# Side-chain choices for a minibinder against a cullin domain

The target is a domain from a eukaryotic protein of the cullin family, whose members scaffold ubiquitin ligases. Its binding site is a mostly helical surface, with a leucine-rich patch bordered by positively charged side chains.

Target sequence: MVSLICAGIYDADGWTPYRGPSEDVLTVFKGQCKSLRQAISSYIRRTGQSIVMDEEKDKDMVSSLLEFKASLDSILEESFSKNEAFCNTIKDSFEHLINLRQNRPAELITKFLDEKLRDGNKGTSEEELEGTLDKVLVLFRFIQGKDVFEAFYKKDLAKRLLLGKSASIDAEKSMISKLKTECGS

Starting 64-residue minibinder: DPAERVDIDEPALIRRIFAVLEEFIEKGLLGSEEEHEAFLERVFERTADDPRMRRLKRLSEAAQ

A model of the two together, with the target as the first chain:
Amino acid sequence: MVSLICAGIYDADGWTPYRGPSEDVLTVFKGQCKSLRQAISSYIRRTGQSIVMDEEKDKDMVSSLLEFKASLDSILEESFSKNEAFCNTIKDSFEHLINLRQNRPAELITKFLDEKLRDGNKGTSEEELEGTLDKVLVLFRFIQGKDVFEAFYKKDLAKRLLLGKSASIDAEKSMISKLKTECGS
Amino acid sequence: DPAERVDIDEPALIRRIFAVLEEFIEKGLLGSEEEHEAFLERVFERTADDPRMRRLKRLSEAAQ
Repeated sequence: MVSLICAGIYDADGWTPYRGPSEDVLTVFKGQCKSLRQAISSYIRRTGQSIVMDEEKDKDMVSSLLEFKASLDSILEESFSKNEAFCNTIKDSFEHLINLRQNRPAELITKFLDEKLRDGNKGTSEEELEGTLDKVLVLFRFIQGKDVFEAFYKKDLAKRLLLGKSASIDAEKSMISKLKTECGS
Repeated sequence: DPAERVDIDEPALIRRIFAVLEEFIEKGLLGSEEEHEAFLERVFERTADDPRMRRLKRLSEAAQ
């Protein structure tokens, strides 16, 4: 679907409205785009509620969130050409859903990260592990419980190093660097 | 694993361990197995007053 339908029409050289039949047609298109963004927000929040709020699914929450986020990013690129208004709608809705439960998503994200960084995961390539760290960082940016994440992460990291259970020291240094960048130190 | 059961989840202790870790990372001293062993030795030396750390050290040495 051409993303220009929802935001009006503009050429590659600039941002000019298409000079079609009338301003009434453009007004109708803008109203339909707004309604579509509201529908997308409702879909994201409903789907996210089933992922985040069902305590029976806690062991799968992080994997489900990552899969859901990837599907949303694909939709944004393929159907909306990364349009800023749709991008912001998706971001705001995802941020809302991931924070429906206080602190538990942060705890579960650190548990997921700990499992990936432990020596049971040594069969994973450095490239694949780095990709996983980046995915975790995406979720970290959305959570409000960053202090909870930091506390669990530090304890888990300390334990991995003290017990010789880390899958990759380079990955440990990489994740520390990524988190320092996000948190300012 | 008995070492995994040692509870080091105390903020003050974690800060002490991380002070050593940040020193080693800053100096580029955490790339080899020898450097990792030096890191462990420094951590256990600086936290020797904590009985949980002394127990953890004994358990990790016994597991070798």

All structures and binding effects here are computed, with no experimental measurement behind them.

At the start, the binder's helices cover target Leu157, Leu161 and Leu162, while its N-terminal loop pairs with target Arg118 and Lys165. Each design is built from, and compared with, the best so far, called the template. Substitutions are always in the binder.

## 1. His36 to Ser, Phe44 to Ile

With His36 changed to Ser and Phe44 to Ile, the modelled interaction gets much weaker. Both sit in helix 2, where His36 rests on target Leu161 and hydrogen-bonds to its backbone, and Phe44 only grazes target Leu162. The design cannot be placed reliably, so its contacts are unknown, and neither substitution can be blamed alone.

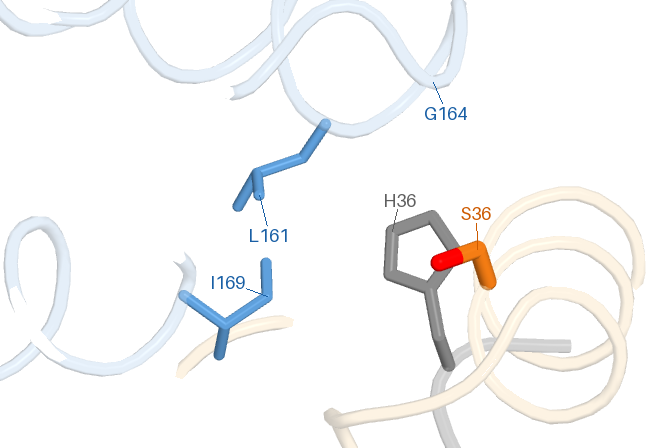
His36 (gray) to Ser (orange), with target Leu161, Gly164 and Ile169 (blue). Here and below, any dashes link polar atoms that lie close in one sampled model; the text goes by what most predictions agree on, which may be fewer bonds.

## 2. His36 to Trp

Changing His36 to Trp is computed to be unfavorable. The larger ring keeps contact with target Leu161 and reaches target Ile169 and Lys173, but the backbone hydrogen bond disappears. Extra surface apparently does not make up for histidine's particular fit, and the starting design remains the template.

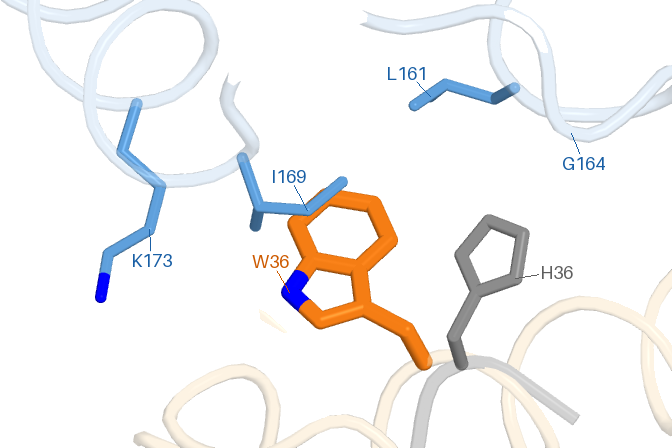
His36 to Trp, beside target Leu161, Gly164, Ile169 and Lys173.

## 3. Glu22 to Asp

Glu22 to Asp, in helix 1, strengthens the modelled interaction. Glutamate has no lasting partner on the target, whereas aspartate forms a salt bridge with target Lys154. Since the charge is unchanged, the shorter side chain probably positions it better. Binder Asp9 also gains a salt bridge to target Lys159 as other contacts shift. Asp22 enters the template.

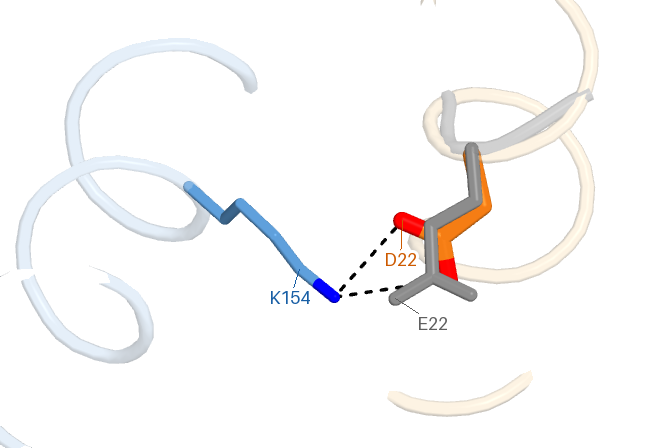
Glu22 to Asp near target Lys154, with the old binder overlaid on the new pose.

## 4. Asp22 to Leu

The modelled interaction becomes much weaker when Asp22 goes to Leu. Leucine cannot pair with target Lys154 and finds no stable alternative, and the bridge from binder Asp9 to target Lys159 is lost too. Taken with glutamate, this suggests the position needs both a negative charge and a suitable reach.

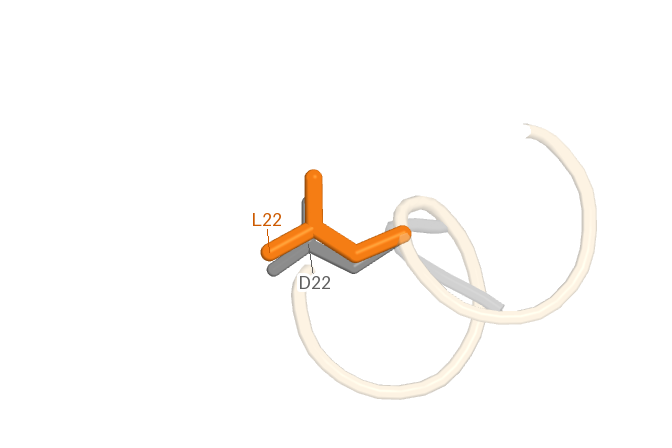
Asp22 to Leu, with the old binder overlaid on the new pose and no target residue near enough to draw.

## 5. Glu4 to Leu, Leu30 to Trp

Two loop substitutions, Glu4 to Leu and Leu30 to Trp, are together computed to be strongly unfavorable. Leu4 still touches target Leu163 but gives up the salt bridge to target Arg118. Trp30 keeps leucine's contacts with target Leu161 and Ile176 and spreads onto Ile169, Glu172 and Lys173, while binder Leu21 leaves target Lys154 and Leu157. The lost charge, the added bulk or both could be responsible.

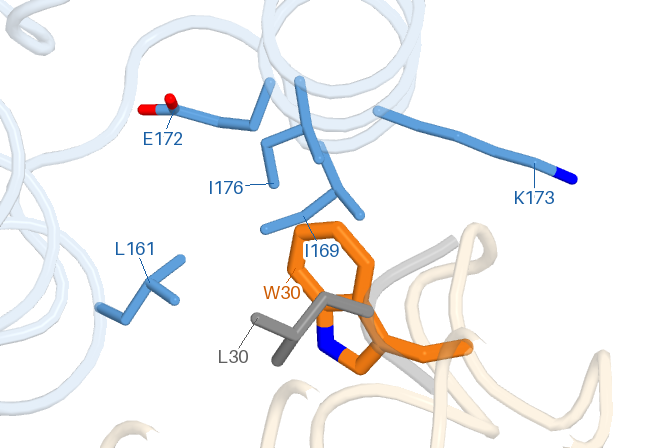
Leu30 to Trp, among target Leu161, Ile169, Glu172, Lys173 and Ile176.

## 6. His36 to Phe

His36 to Phe greatly weakens the modelled interaction. In this template, histidine lies against target Leu161, Ile169 and Glu172. Phenylalanine loses the Glu172 contact, and binder Asp9 loses its bridge to target Lys159. His36 lacks its backbone hydrogen bond here, so that bond cannot be its whole value. A compact, polar ring may simply suit this partly charged edge of the patch.

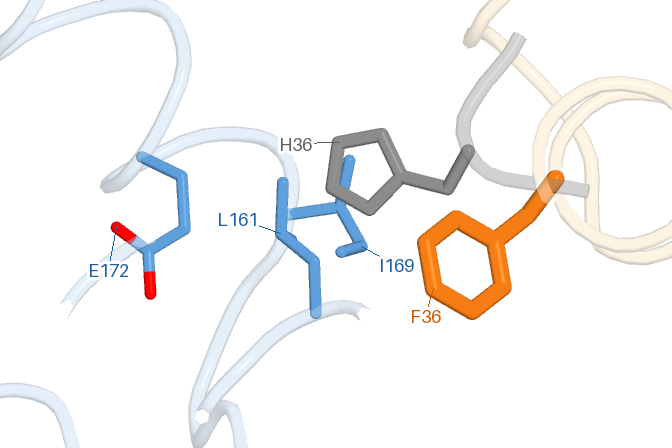
His36 to Phe, next to target Leu161, Ile169 and Glu172.

## 7. Ile14 to Met, Phe44 to Tyr

Combining Ile14 to Met with Phe44 to Tyr is computed to be favorable. In helix 1, Ile14 has no persistent contact in this template, while the longer, flexible methionine reaches target Lys155. Tyr44 sits on target Leu162 just as phenylalanine does. The visible change is at position 14, but the effects are not separated, and both substitutions carry forward.

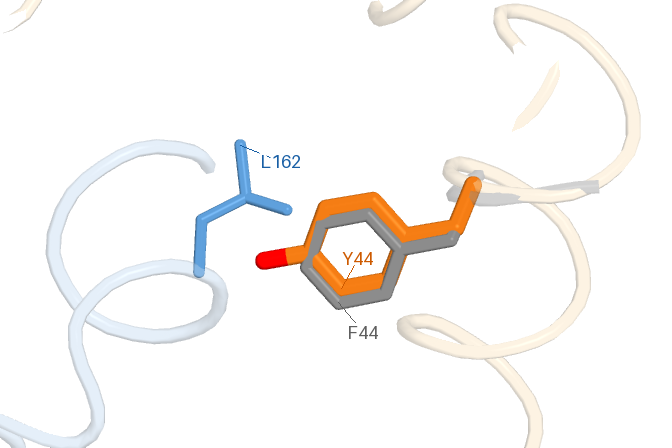
Phe44 to Tyr, beside target Leu162.

## 8. Asp9 to Trp

Taking Asp9 to Trp in the N-terminal loop leaves the modelled interaction far weaker. Aspartate forms salt bridges with target Lys155 and Lys159. Tryptophan lies against the same lysines but cannot balance their charge, which seems to matter more here than covering them.

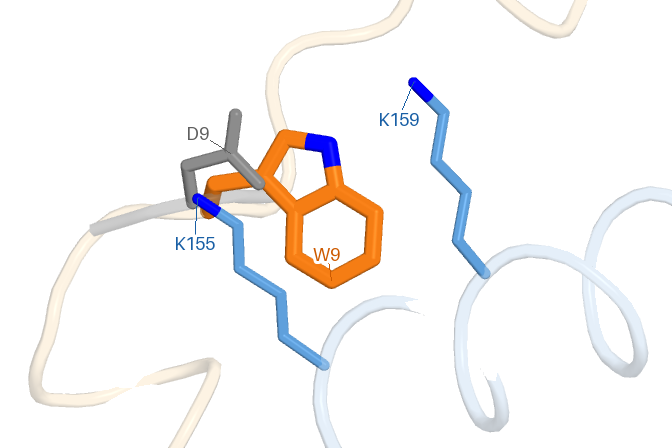
Asp9 to Trp, with target Lys155 and Lys159.

## 9. Phe18 to Trp, Ile25 to Trp

Phe18 to Trp plus Ile25 to Trp, both in helix 1, is computed to be highly unfavorable. Position 18 stays on target Lys154 but trades Lys155 for Leu157. Position 25 leaves target Lys180, losing a backbone hydrogen bond, and meets target Lys173 and Ile176. The bridge from binder Asp22 to target Lys154 also breaks, so the bulky rings may displace the helix.

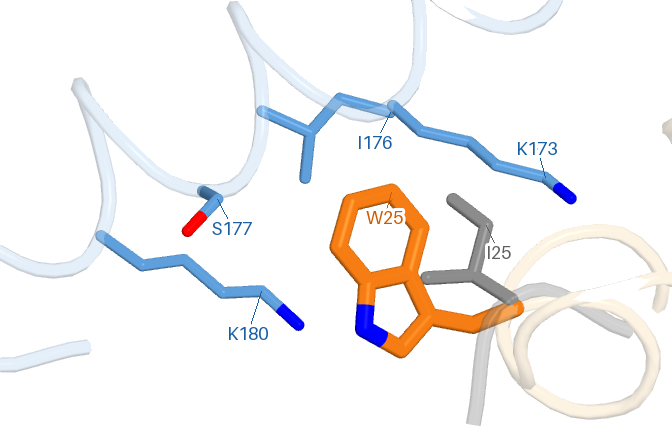
Ile25 to Trp near target Lys173, Ile176, Ser177 and Lys180, with the old binder overlaid on the new pose.

## 10. Leu56 to Ile

The modelled interaction gets weaker with Leu56 to Ile, in helix 3. Leucine rests against target Leu162, whereas isoleucine only brushes it and neighboring Leu163. Binder Val43 also loses touch with target Leu162. Branching closer to the backbone probably fits this patch less well, despite the identical size.

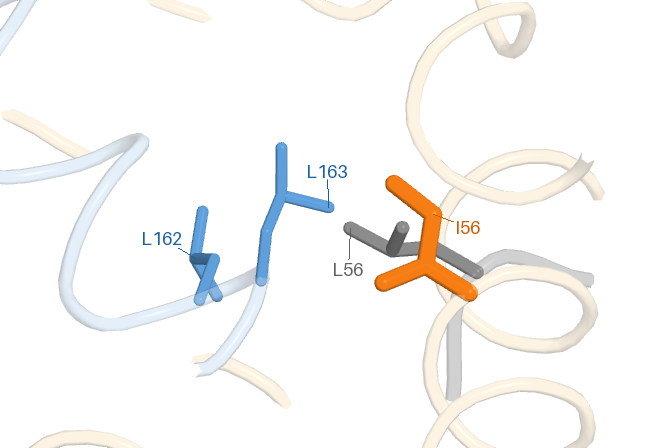
Leu56 to Ile, facing target Leu162 and Leu163.

## 11. Phe18 to Asp

Phe18 to Asp is computed to be unfavorable. Aspartate gains a salt bridge with target Lys154 but gives up the ring's packing against target Lys154 and Lys155. Lysine has a long hydrocarbon stem, and covering those stems appears more useful from this position than adding a charge pair.

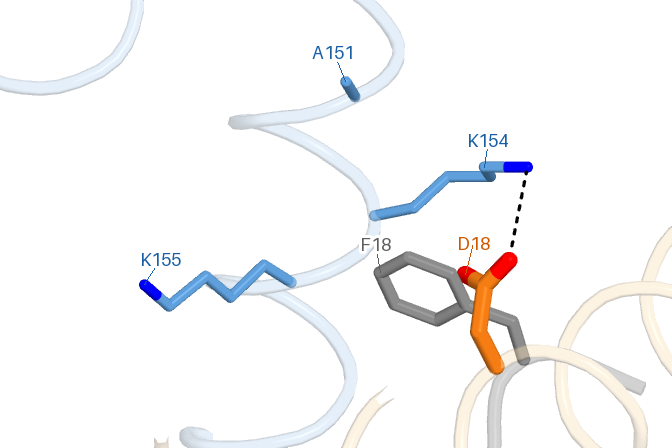
Phe18 to Asp, near target Ala151, Lys154 and Lys155.

## 12. Phe39 to Leu

Changing Phe39 to Leu in helix 2 makes the modelled interaction much weaker. The ring presses on target Leu161, which the smaller leucine scarcely reaches. Binder Leu21 and Ile25 also lose contact with target Lys154 and Lys180, respectively, suggesting that Phe39 helps seat helix 1 as well.

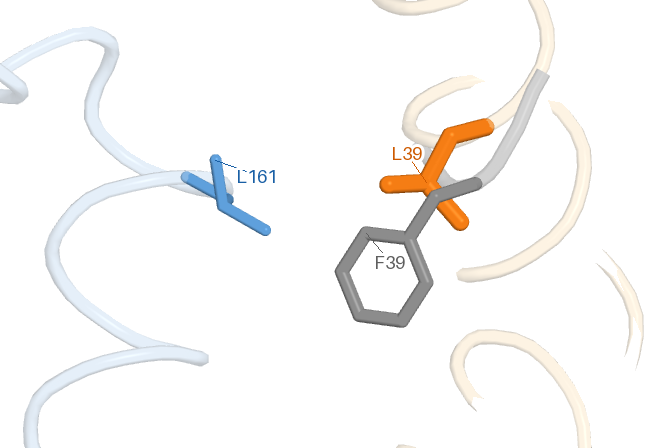
Phe39 to Leu, beside target Leu161.

## 13. Leu40 to Arg

With Leu40 changed to Arg in helix 2, the modelled interaction gets stronger. Arginine preserves leucine's contact with target Leu162, extends to target Leu161 and hydrogen-bonds to that residue's backbone. Its stem plausibly stands in for leucine while its tip adds a polar anchor. Binder Phe39 also gains contact with target Leu162, and Arg40 joins the template.

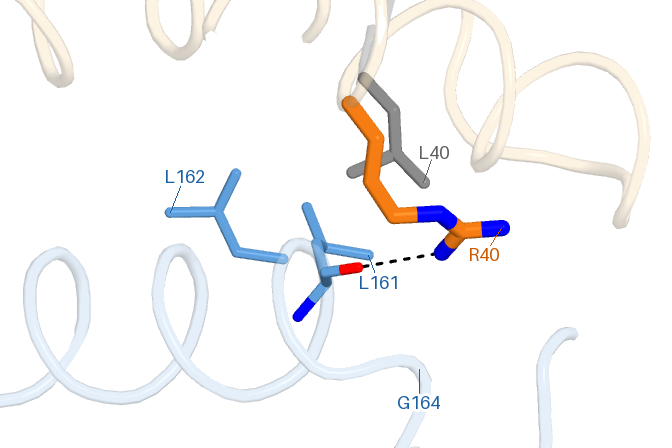
Leu40 to Arg, with target Leu161, Leu162 and Gly164.

## 14. Glu4 to Trp, Ile25 to Ala

The pairing of Glu4 to Trp with Ile25 to Ala is computed to be very unfavorable. Trp4 spreads over target Arg118, Lys159, Leu163 and Lys165 and gains a backbone hydrogen bond to Lys159. However, the salt bridge to target Arg118 goes, as does the one from binder Asp9 to target Lys159. Ala25 keeps the backbone bond to target Lys180. Lost charge pairing is a plausible cause, though alanine may contribute.

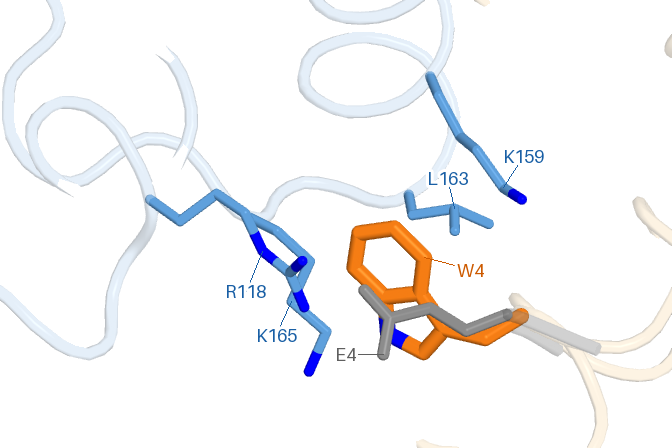
Glu4 to Trp, among target Arg118, Lys159, Leu163 and Lys165.

## 15. Ile25 to Met

Ile25 to Met leaves the modelled interaction essentially unchanged. The backbone hydrogen bond to target Lys180 persists, and an added contact with target Ile176 brings no clear benefit. The template keeps isoleucine.

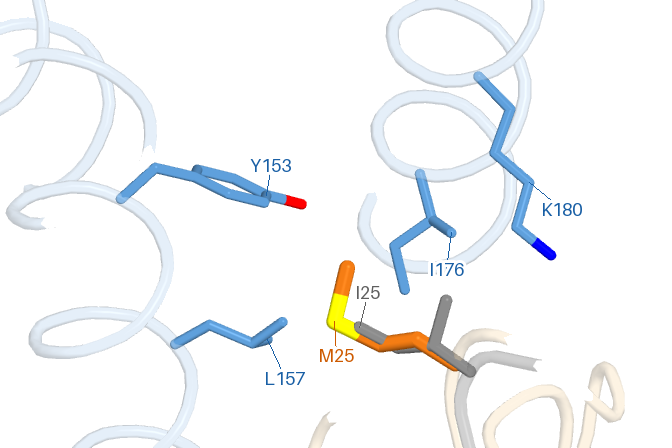
Ile25 to Met, near target Tyr153, Leu157, Ile176 and Lys180.

## 16. Ala3 to Thr, Ile17 to Lys

A much weaker modelled interaction follows from Ala3 to Thr with Ile17 to Lys. In the template, loop residue Ala3 skims target Leu163, and Ile17 in helix 1 lies on target Leu162. Placing a charge against that leucine could be costly, but this design yields no trustworthy bound structure, and neither substitution is tested alone.

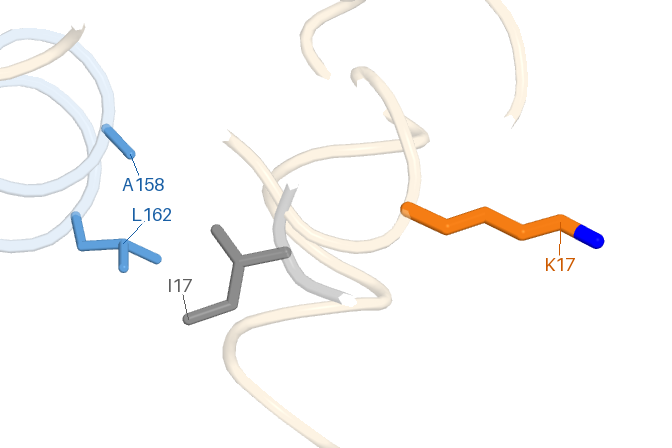
Ile17 to Lys near target Ala158 and Leu162, with the variant overlaid on the earlier design's pose.

## The best design and what the target favors

Design 13 ranks highest, with a far stronger modelled interaction than the start and a confidently predicted interface. It carries Ile14 to Met, Glu22 to Asp, Leu40 to Arg and Phe44 to Tyr.

Final sequence: DPAERVDIDEPALMRRIFAVLDEFIEKGLLGSEEEHEAFRERVYERTADDPRMRRLKRLSEAAQ

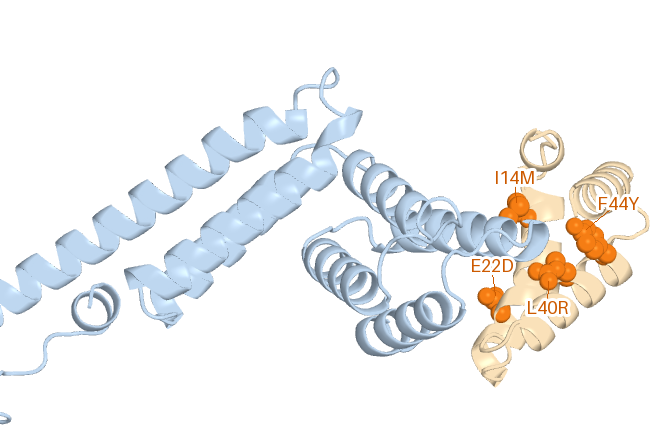
The final complex, with the target pale blue, the binder pale orange and side chains that differ from the start as orange spheres.

The predictions favor close nonpolar cover of target Leu161 and Leu162, supplied by binder Ile17, Leu30, Phe39, Val43, Tyr44 and Leu56. Shape matters, with Phe preferred over Leu at 39 and Leu over Ile at 56. At the patch's edge, they favor the binder's compact, polar His36, along with Arg40, which combines packing with a hydrogen bond to the target backbone.

Around that patch, they favor acidic binder residues facing the target's positive charges: Glu4 for Arg118, Asp9 for Lys159 and Asp22 for Lys154. Binder Phe18 and Met14 supply nonpolar contact with nearby lysines, although Met14 is supported only jointly with Tyr44. Position 25 accepts Ile or Met.

The models argue against trading those salt bridges for hydrophobic bulk, shrinking side chains on the leucine patch and, more tentatively, putting a charge at position 17. Touching more of the target is not enough: every design that adds a tryptophan is predicted to bind more weakly than its template.